Interviewer: The target is the co-chaperone DjlA N-terminal domain-containing protein from a BD1-7 clade bacterium.

Target sequence: MIKAIQQFFEQSLTSTSPHSEDELNLATAALLVEVMVADDHGGELERAQLIKLLEKEFAVDVDHVEELLTHAEASVKESNDLYQFTRQINDNFQYPEKTHLIEALWRIAYADGRLDKYEEYTIRKISELLYVHHNDFIKAKITARSSND

Starting minibinder sequence: DRRLRRATRRLLRLIRRFRRRARGTEAGRAARLLRRLFRRAMRSPALSERRKRRIYRAAYRFLRAIRRQYRASQ

Computed backbone of the complex, before any changes:
């Protein structure tokens, strides 16, 4: 507990550039968008859920969330891999924040009541790149599925 | 932001009250550290409002974890 508190605040104070925070928010949004568009069915309901998640669970400002999401969508379209986004998460998130993000990815995938195999593959790849343990990956899936009921 | 400042003062008060209750324990030491670091971060002029909101939410989650650990040890 004490080490986790020290590490979080040390990282937060050394990474105080406004550009660093914008990059982290962009990476967070981009990973959510990757799952949203994985099945070619990203709709207004899923986009609205993304906005709500970013505002409430990732502390993105209401006044900037729409612009952020637009930039994230463009970045996903231009990107060839997930590494630029997962690197930002690894550099700035503690393990509980990573598992929270994985749970959010599962909630996006379950938004229409069905799980597409490309969405599951994408979430698994992100989870591996974030070094999330398999057990926590599965737990996040179960939790997200249950909250949709 | 006025709402964030109010929320920050409230959270600092909650951490302080818990620290006093848990004095002499691991949870009390963790709460003392959390309060010190959280206050320092929220007073920093170098941190954006977005960063401070994230730090606030993290501090709230840390306090909940510390209180849970304390209850389990009683």
């Amino acid at each position: 507990m004490i080490k986790a508190i020290q590490q979080f605040f040390e990282q937060s104070l050394t990474s105080t550039s406004p550009h660093s925070e914008d990059e982290l928010n962009l990476a967070t949004a981009a990973l959510l968008v990757e799952v949203m568009v994985a099945d070619d069915h990203g709709g207004e309901l899923e986009r609205a859920q993304l906005i709500k998640l970013l505002e409430k669970e990732f502390a993105v400002d209401v006044d900037h969330v729409e612009e952020l999401l637009t930039h994230a969508e463009a970045s996903v379209k231009e990107s060839n891999d997930l590494y630029q986004f997962t690197r930002q998460i690894n550099d700035n998130f503690q393990y509980p924040e990573k598992t929270h993000l994985i749970e959010a990815l599962w909630r996006i995938a379950y938004a229409d009541g069905r799980l597409d195999k490309y969405e599951e593959y994408t979430i698994r790849k992100i989870s591996e790149l974030l070094y999330v343990h398999h057990n926590d990956f599965i737990k996040a899936k179960i939790t997200a599925r249950s909250s949709n009921d | 932001d006025r709402r964030l400042r109010r929320a920050t003062r409230r959270l600092l008060r909650l951490i302080r009250r818990f620290r006093r209750r848990a004095r002499g324990t691991e949870a009390g030491r963790a709460a003392r550290l959390l309060r010190r670091l959280f206050r320092r971060a929220m007073r920093s002029p170098a941190l954006s409002e977005r960063r401070k909101r994230r730090i606030y939410r993290a501090a709230y989650r840390f306090l909940r974890a510390i209180r849970r650990q304390y209850r389990a040890s009683q």

Designer: All structures and binding effects here are computed predictions, so measurements could tell a different story.

Interviewer: The first mutant makes R53Q, R57N and R61Y in the binder's helix 3. The starting design has no reliably placed complex, so the arginines' contacts are unknown. Is binding gained or reduced?

Designer: Gained, by a large predicted margin, and this mutant becomes the parent. Q53 rests against target E57 and A59, N57 hydrogen-bonds to target H100 and the E57 backbone, and Y61 lies against target Y95, P96 and T99. Compact amides and an aromatic ring probably fit better than long, charged side chains, though their contributions cannot be separated.

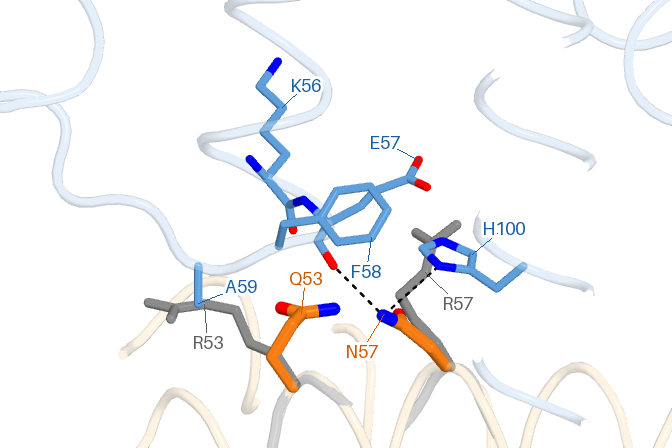
R53Q and R57N near target E57, A59 and H100, with the old binder overlaid on the new pose, old side chains gray, new ones orange and target residues blue. Only one of the repeated predictions is pictured each time, with dashes for its possible hydrogen bonds; the text follows the consensus of the predictions, so the two can differ.

Interviewer: Binder R29, in helix 2, grazes target I2. In helix 3, N57 makes those hydrogen bonds and A65 touches target M1. With R29I, N57S and A65F, is binding tightened or loosened?

Designer: Greatly loosened, by the look of the prediction. I29 meets target I2, and F65 reaches target M1, Y95 and P96. S57 keeps the backbone bond but loses target H100, which may contribute, although contacts also shift elsewhere.

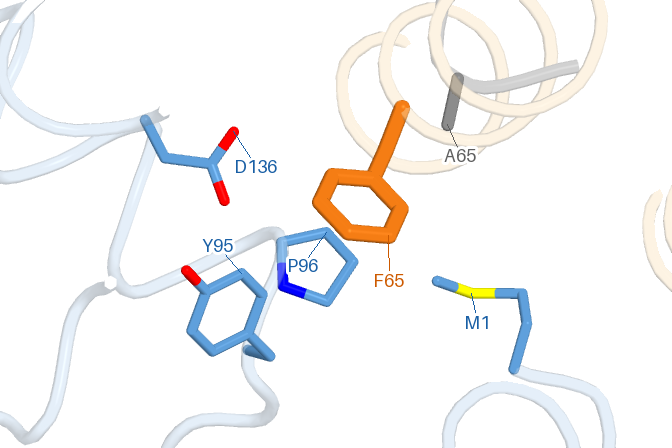
A65F beside target M1, Y95, P96 and D136.

Interviewer: Binder loop residue L47 contacts target L13. In helix 3, R68 lies against target K139 and Q69 brushes target M1. What do L47F, R68M and Q69M do to affinity?

Designer: They sharply reduce predicted affinity, leaving no dependable binding arrangement. Removing the positive charge beside target K139 does not rescue this combination, and no contacts remain to explain why.

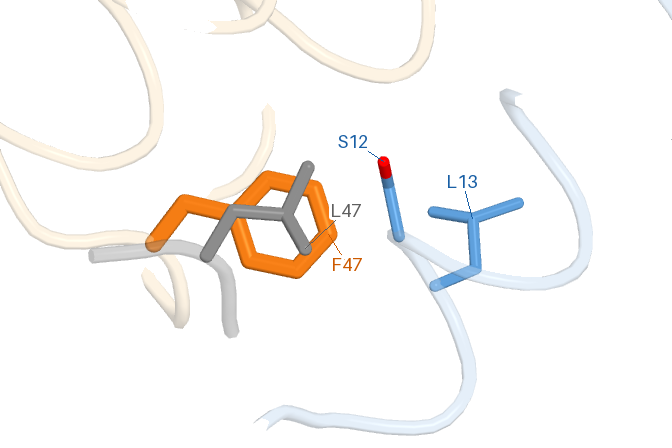
L47F beside target S12 and L13.

Interviewer: Binder L34, in helix 2, sits against target I5 and F9. In helix 3, R51 skims target S12, S15 and E21, while Q53 meets target E57 and A59. Are L34W, R51L and Q53R tolerated without loss of affinity?

Designer: No, much of the predicted affinity is lost, and the binder's placement becomes uncertain. Tryptophan may crowd the hydrophobic patch, or the restored arginine may fit poorly.

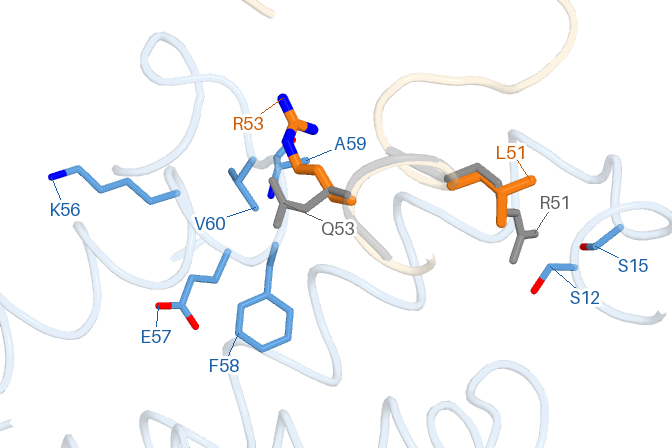
Q53R and R51L overlaid on the parent's pose, near target S12, S15, E57 and A59.

Interviewer: In binder helix 3, R64 forms a salt bridge with target E103, and Q69 just reaches target M1. Are R64K and Q69V likely to hurt the interaction?

Designer: Yes, they are expected to hurt it badly, with no convincing complex. Lysine keeps the charge but may lack arginine's reach and bonding geometry. Valine is also a poor helix former, so either could be responsible.

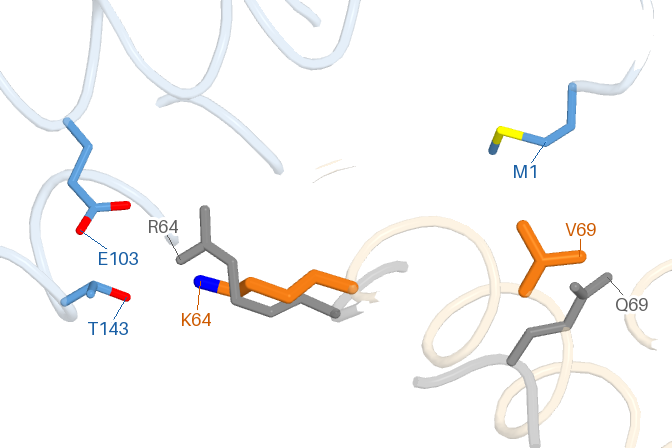
R64K and Q69V with target M1, E103 and T143.

Interviewer: Binder R3, in helix 1, touches the like-charged target K56. L33, in helix 2, contacts target I2, I5 and Q6, and I55, in helix 3, meets target F8, F9 and S12. Rate R3W, L33M and I55V: helps, hurts, or neutral?

Designer: Hurts, severely in the prediction, and the binder cannot be placed reliably. L33M and I55V look conservative, but both reshape side chains facing the target's first helix, which may disturb a close fit.

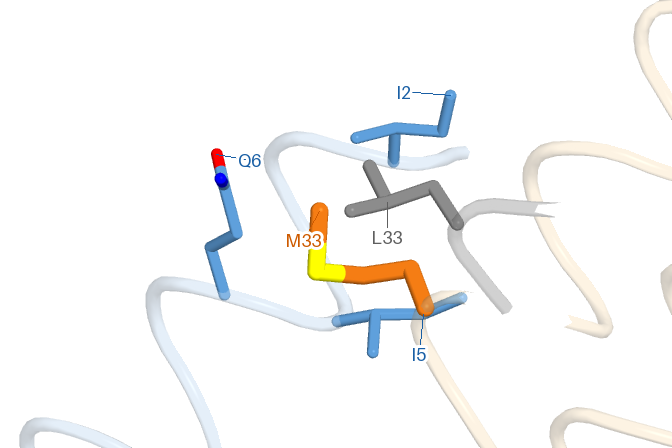
L33M beside target I2, I5 and Q6.

Interviewer: In binder helix 3, Q53 touches target E57 and A59, and A58 nestles against target F8 and P96. Is binding gained or reduced with Q53Y and A58G?

Designer: Reduced, as modelled. Y53 retains only target A59, G58 scarcely reaches target F8 and P96, and binder I55 also loses target F8. Thinner packing is a plausible cause, but neither substitution can be blamed alone.

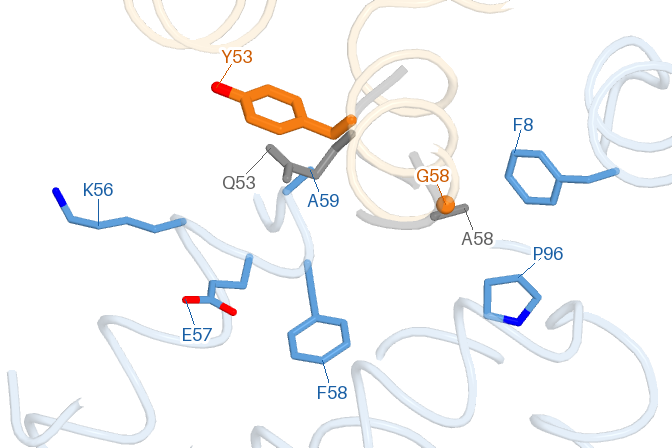
Q53Y and A58G near target F8, E57, A59 and P96.

Interviewer: Binder N57 hydrogen-bonds to the target's H100 and E57 backbone. With N57F alone, is binding tightened or loosened?

Designer: Much loosened, going by the prediction. Phenylalanine touches both residues, but its ring cannot make either hydrogen bond. New bonds from binder R51 and Q53 to the target backbone do not compensate, suggesting that this site needs asparagine's polar groups more than extra bulk.

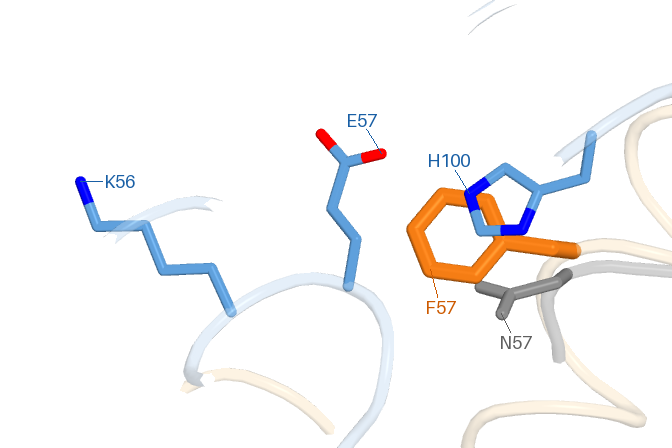
N57F beside target K56, E57 and H100.

Interviewer: Binder R3 adjoins target K56, F38 in helix 2 rests on target F9, and Q53 contacts target E57 and A59. What do R3E, F38M and Q53A do to affinity?

Designer: They reduce computed affinity steeply, and no trustworthy pose emerges. Glutamate could attract target K56, but giving up the aromatic ring and trimming the glutamine may cost more.

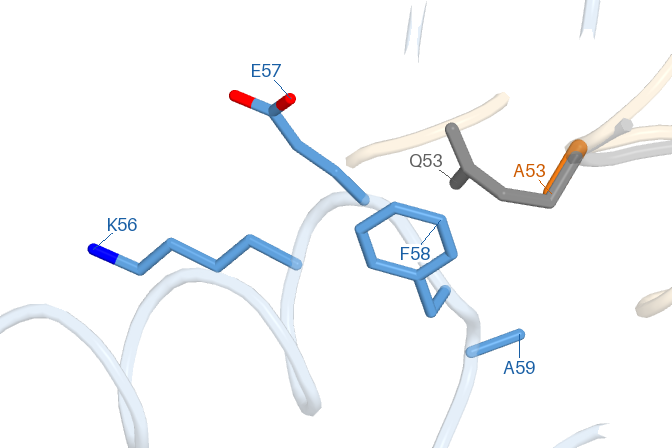
Q53A overlaid on the parent's pose, near target K56, E57, F58 and A59.

Interviewer: Binder L47 leans on target L13, and binder A58 on target F8 and P96. Are L47Y and A58I tolerated without loss of affinity?

Designer: No, a large loss is predicted, with no clear docking position. Both side chains grow, so crowding is possible, particularly where branched isoleucine replaces a small alanine.

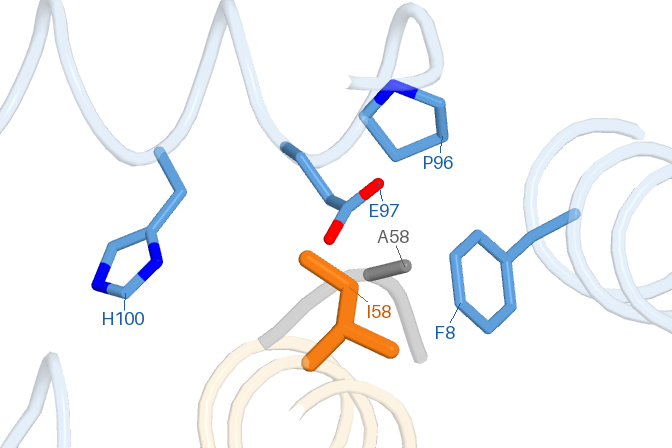
A58I beside target F8, P96, E97 and H100.

Interviewer: Binder R50, early in helix 3, lies against target E21 and A59. Is R50Q likely to hurt the interaction?

Designer: No, it is predicted to help, and this mutant becomes the parent. Glutamine keeps both contacts and adds a hydrogen bond to target N25. Binder S48 also bonds to target E21, and binder Q53 reaches target F58. The shorter amide seems to let this end of the helix settle against its polar neighbours.

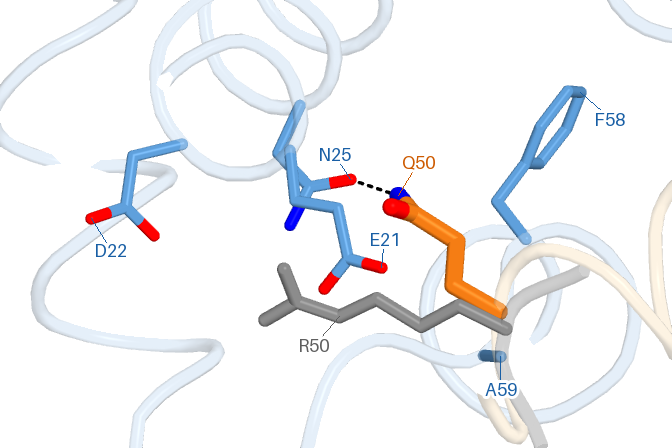
R50Q near target E21, N25, F58 and A59.

Interviewer: In this parent, binder R64 has a salt bridge to target E103 and a hydrogen bond to target T143. Rate R64E: helps, hurts, or neutral?

Designer: Hurts, with a large predicted loss. Glutamate makes no lasting contact with the target. Reversing the charge removes both interactions and probably adds repulsion from target E103.

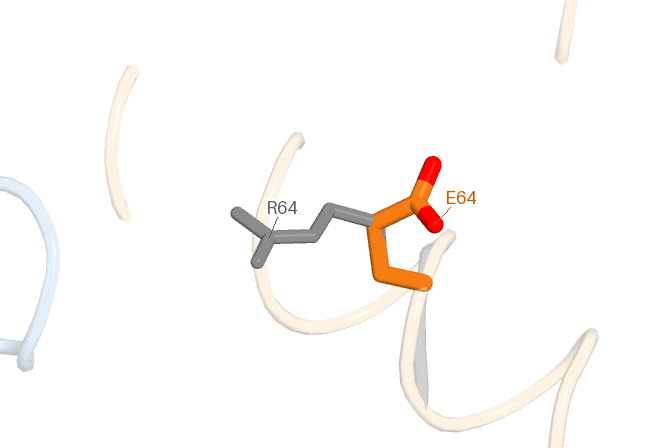
R64E with the old binder overlaid on the new pose and no target residue near enough to draw.

Interviewer: Binder R16, in helix 1, has no persistent target partner, while A65 touches target M1. Is binding gained or reduced with R16D and A65Q?

Designer: Neither; predicted binding is about unchanged, so the parent stays. D16 makes no steady contact, and Q65 still meets target M1. This charge reversal probably matters little because it lies outside the interface.

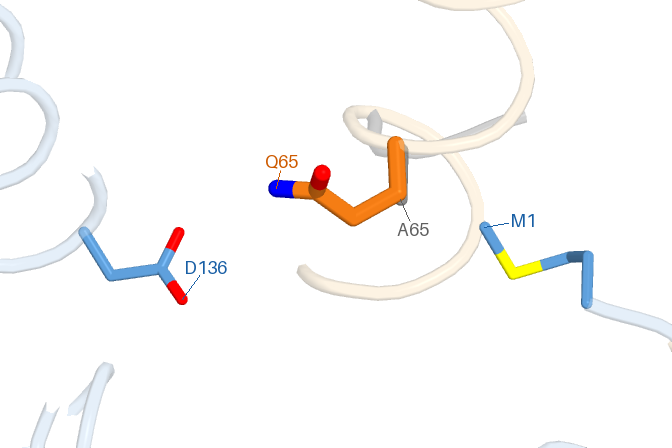
A65Q beside target M1 and D136.

Interviewer: Binder loop residue S48 bonds to target E21, and Q50 to target N25. R54, in helix 3, bonds to the target's N92 backbone, touches F93 and forms a salt bridge with E97. With S48N, Q50H and R54L, is binding tightened or loosened?

Designer: Loosened drastically, it appears from the prediction, which gives no reliable complex. Leucine cannot replace arginine's polar interactions, and the other substitutions alter hydrogen-bond geometry, so any of them could contribute.

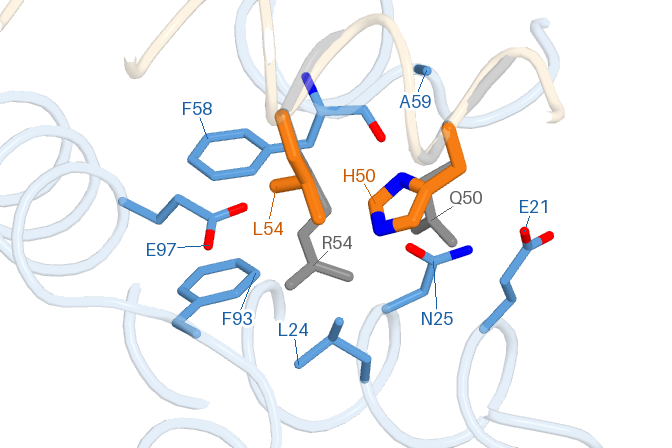
Q50H and R54L overlaid on the parent's pose, near target E21, N25, F93 and E97.

Interviewer: Binder L33 contacts target I2, I5 and Q6, F38 meets target F9, and N57 bridges target E57 and H100. What do L33Y, F38H and N57Y do to affinity?

Designer: They greatly reduce expected affinity, and the binding position is unresolved. N57Y is a reasonable suspect given N57F, though the helix 2 substitutions may also disrupt hydrophobic packing.

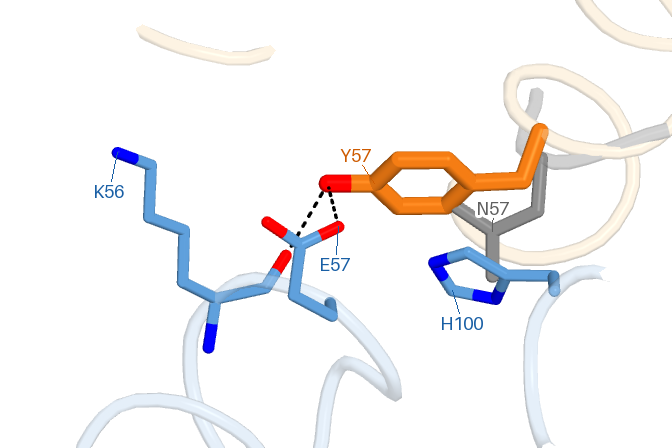
N57Y beside target K56, E57 and H100.

Interviewer: Binder R29 brushes target I2, while F62, in helix 3, lies among target A4, I5, F8 and P96. Are R29E and F62L tolerated without loss of affinity?

Designer: No, modelled affinity falls. E29 still only grazes target I2, while L62 loses target A4 and F8. Leucine probably fills this hydrophobic space less fully, although the charge reversal could also matter.

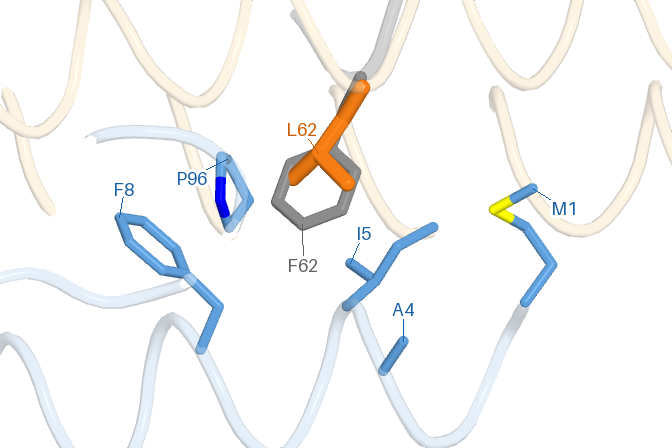
F62L among target M1, A4, I5, F8 and P96.

Interviewer: In binder helix 3, I66 rests on target M1, and R68 sits against the positively charged target K139. Are I66T and R68E likely to hurt the interaction?

Designer: No, they are predicted to help, and both pass into the new parent. E68 forms a salt bridge with target K139. T66 only skims target M1, which binder A30 now contacts. Turning repulsion into attraction is the likeliest explanation, though R68E is not isolated.

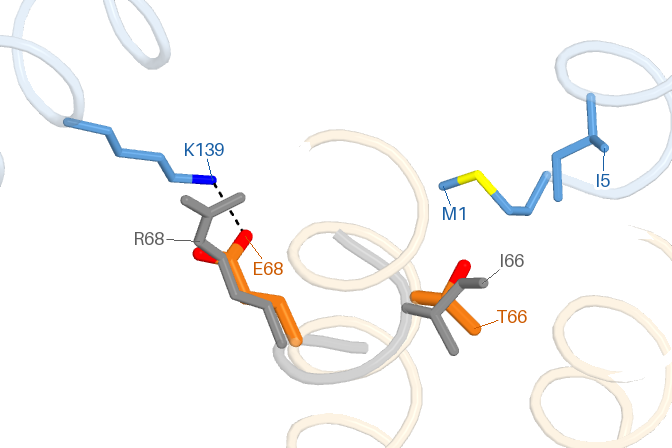
R68E and I66T with target M1, I5 and K139.

Interviewer: Binder F18, in helix 1, makes no consistent target contact, and A58 sits against target F8 and P96. Rate F18L and A58G: helps, hurts, or neutral?

Designer: Helps, in the prediction, and both are kept. G58 only brushes its target neighbours, binder I55 loses target F8, and binder S48 loses its bond to target E21, while binder Y61 gains a hydrogen bond to target D136. These contacts do not clearly explain the gain. A58G also appears in the poorer Q53Y mutant, so its own effect remains uncertain.

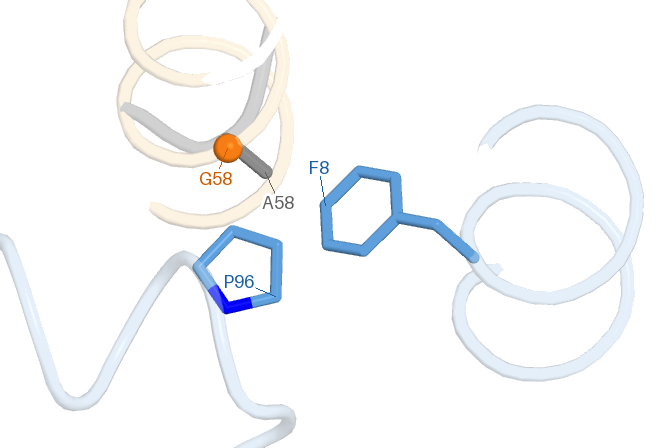
A58G beside target F8 and P96.

Interviewer: Which design is best overall?

Designer: The one carrying F18L, R50Q, R53Q, R57N, A58G, R61Y, I66T and R68E. It has a confidently modelled interface and is predicted to bind far better than the start.

Final sequence: DRRLRRATRRLLRLIRRLRRRARGTEAGRAARLLRRLFRRAMRSPALSEQRKQRIYNGAYYFLRATREQYRASQ

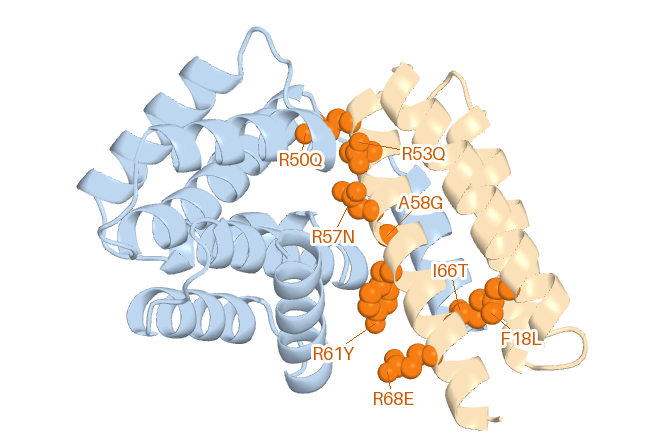
The whole final complex, with the target pale blue, the binder pale orange and side chains that differ from the start as orange spheres.

Interviewer: What does this target want from a binder?

Designer: The predictions favor hydrophobic cover for the target's N-terminal stretch, from M1 through I5, F8 and F9 to L13. Binder L33, L34, L37, F38, L47, I55 and F62 supply most of it, while aromatic Y61 covers target Y95, P96 and T99.

Along binder helix 3, they favor well-matched polar groups: glutamine at 50 for target N25, glutamine at 53 against target E57 to A59, and asparagine at 57 for target H100 and the E57 backbone. They also favor complementary charges, with binder R54 facing target E97, R64 facing target E103, and E68 facing target K139. The evidence is clearest at binder positions 50, 57 and 64, where single substitutions isolate the effect.

The predictions argue against an aromatic ring at binder position 57 or a negative charge at 64. More tentatively, since the substitutions come in groups, they discourage bulkier residues at 33, 34, 47 and 58, removing the arginine at 54, and replacing the phenylalanines at 38 and 62.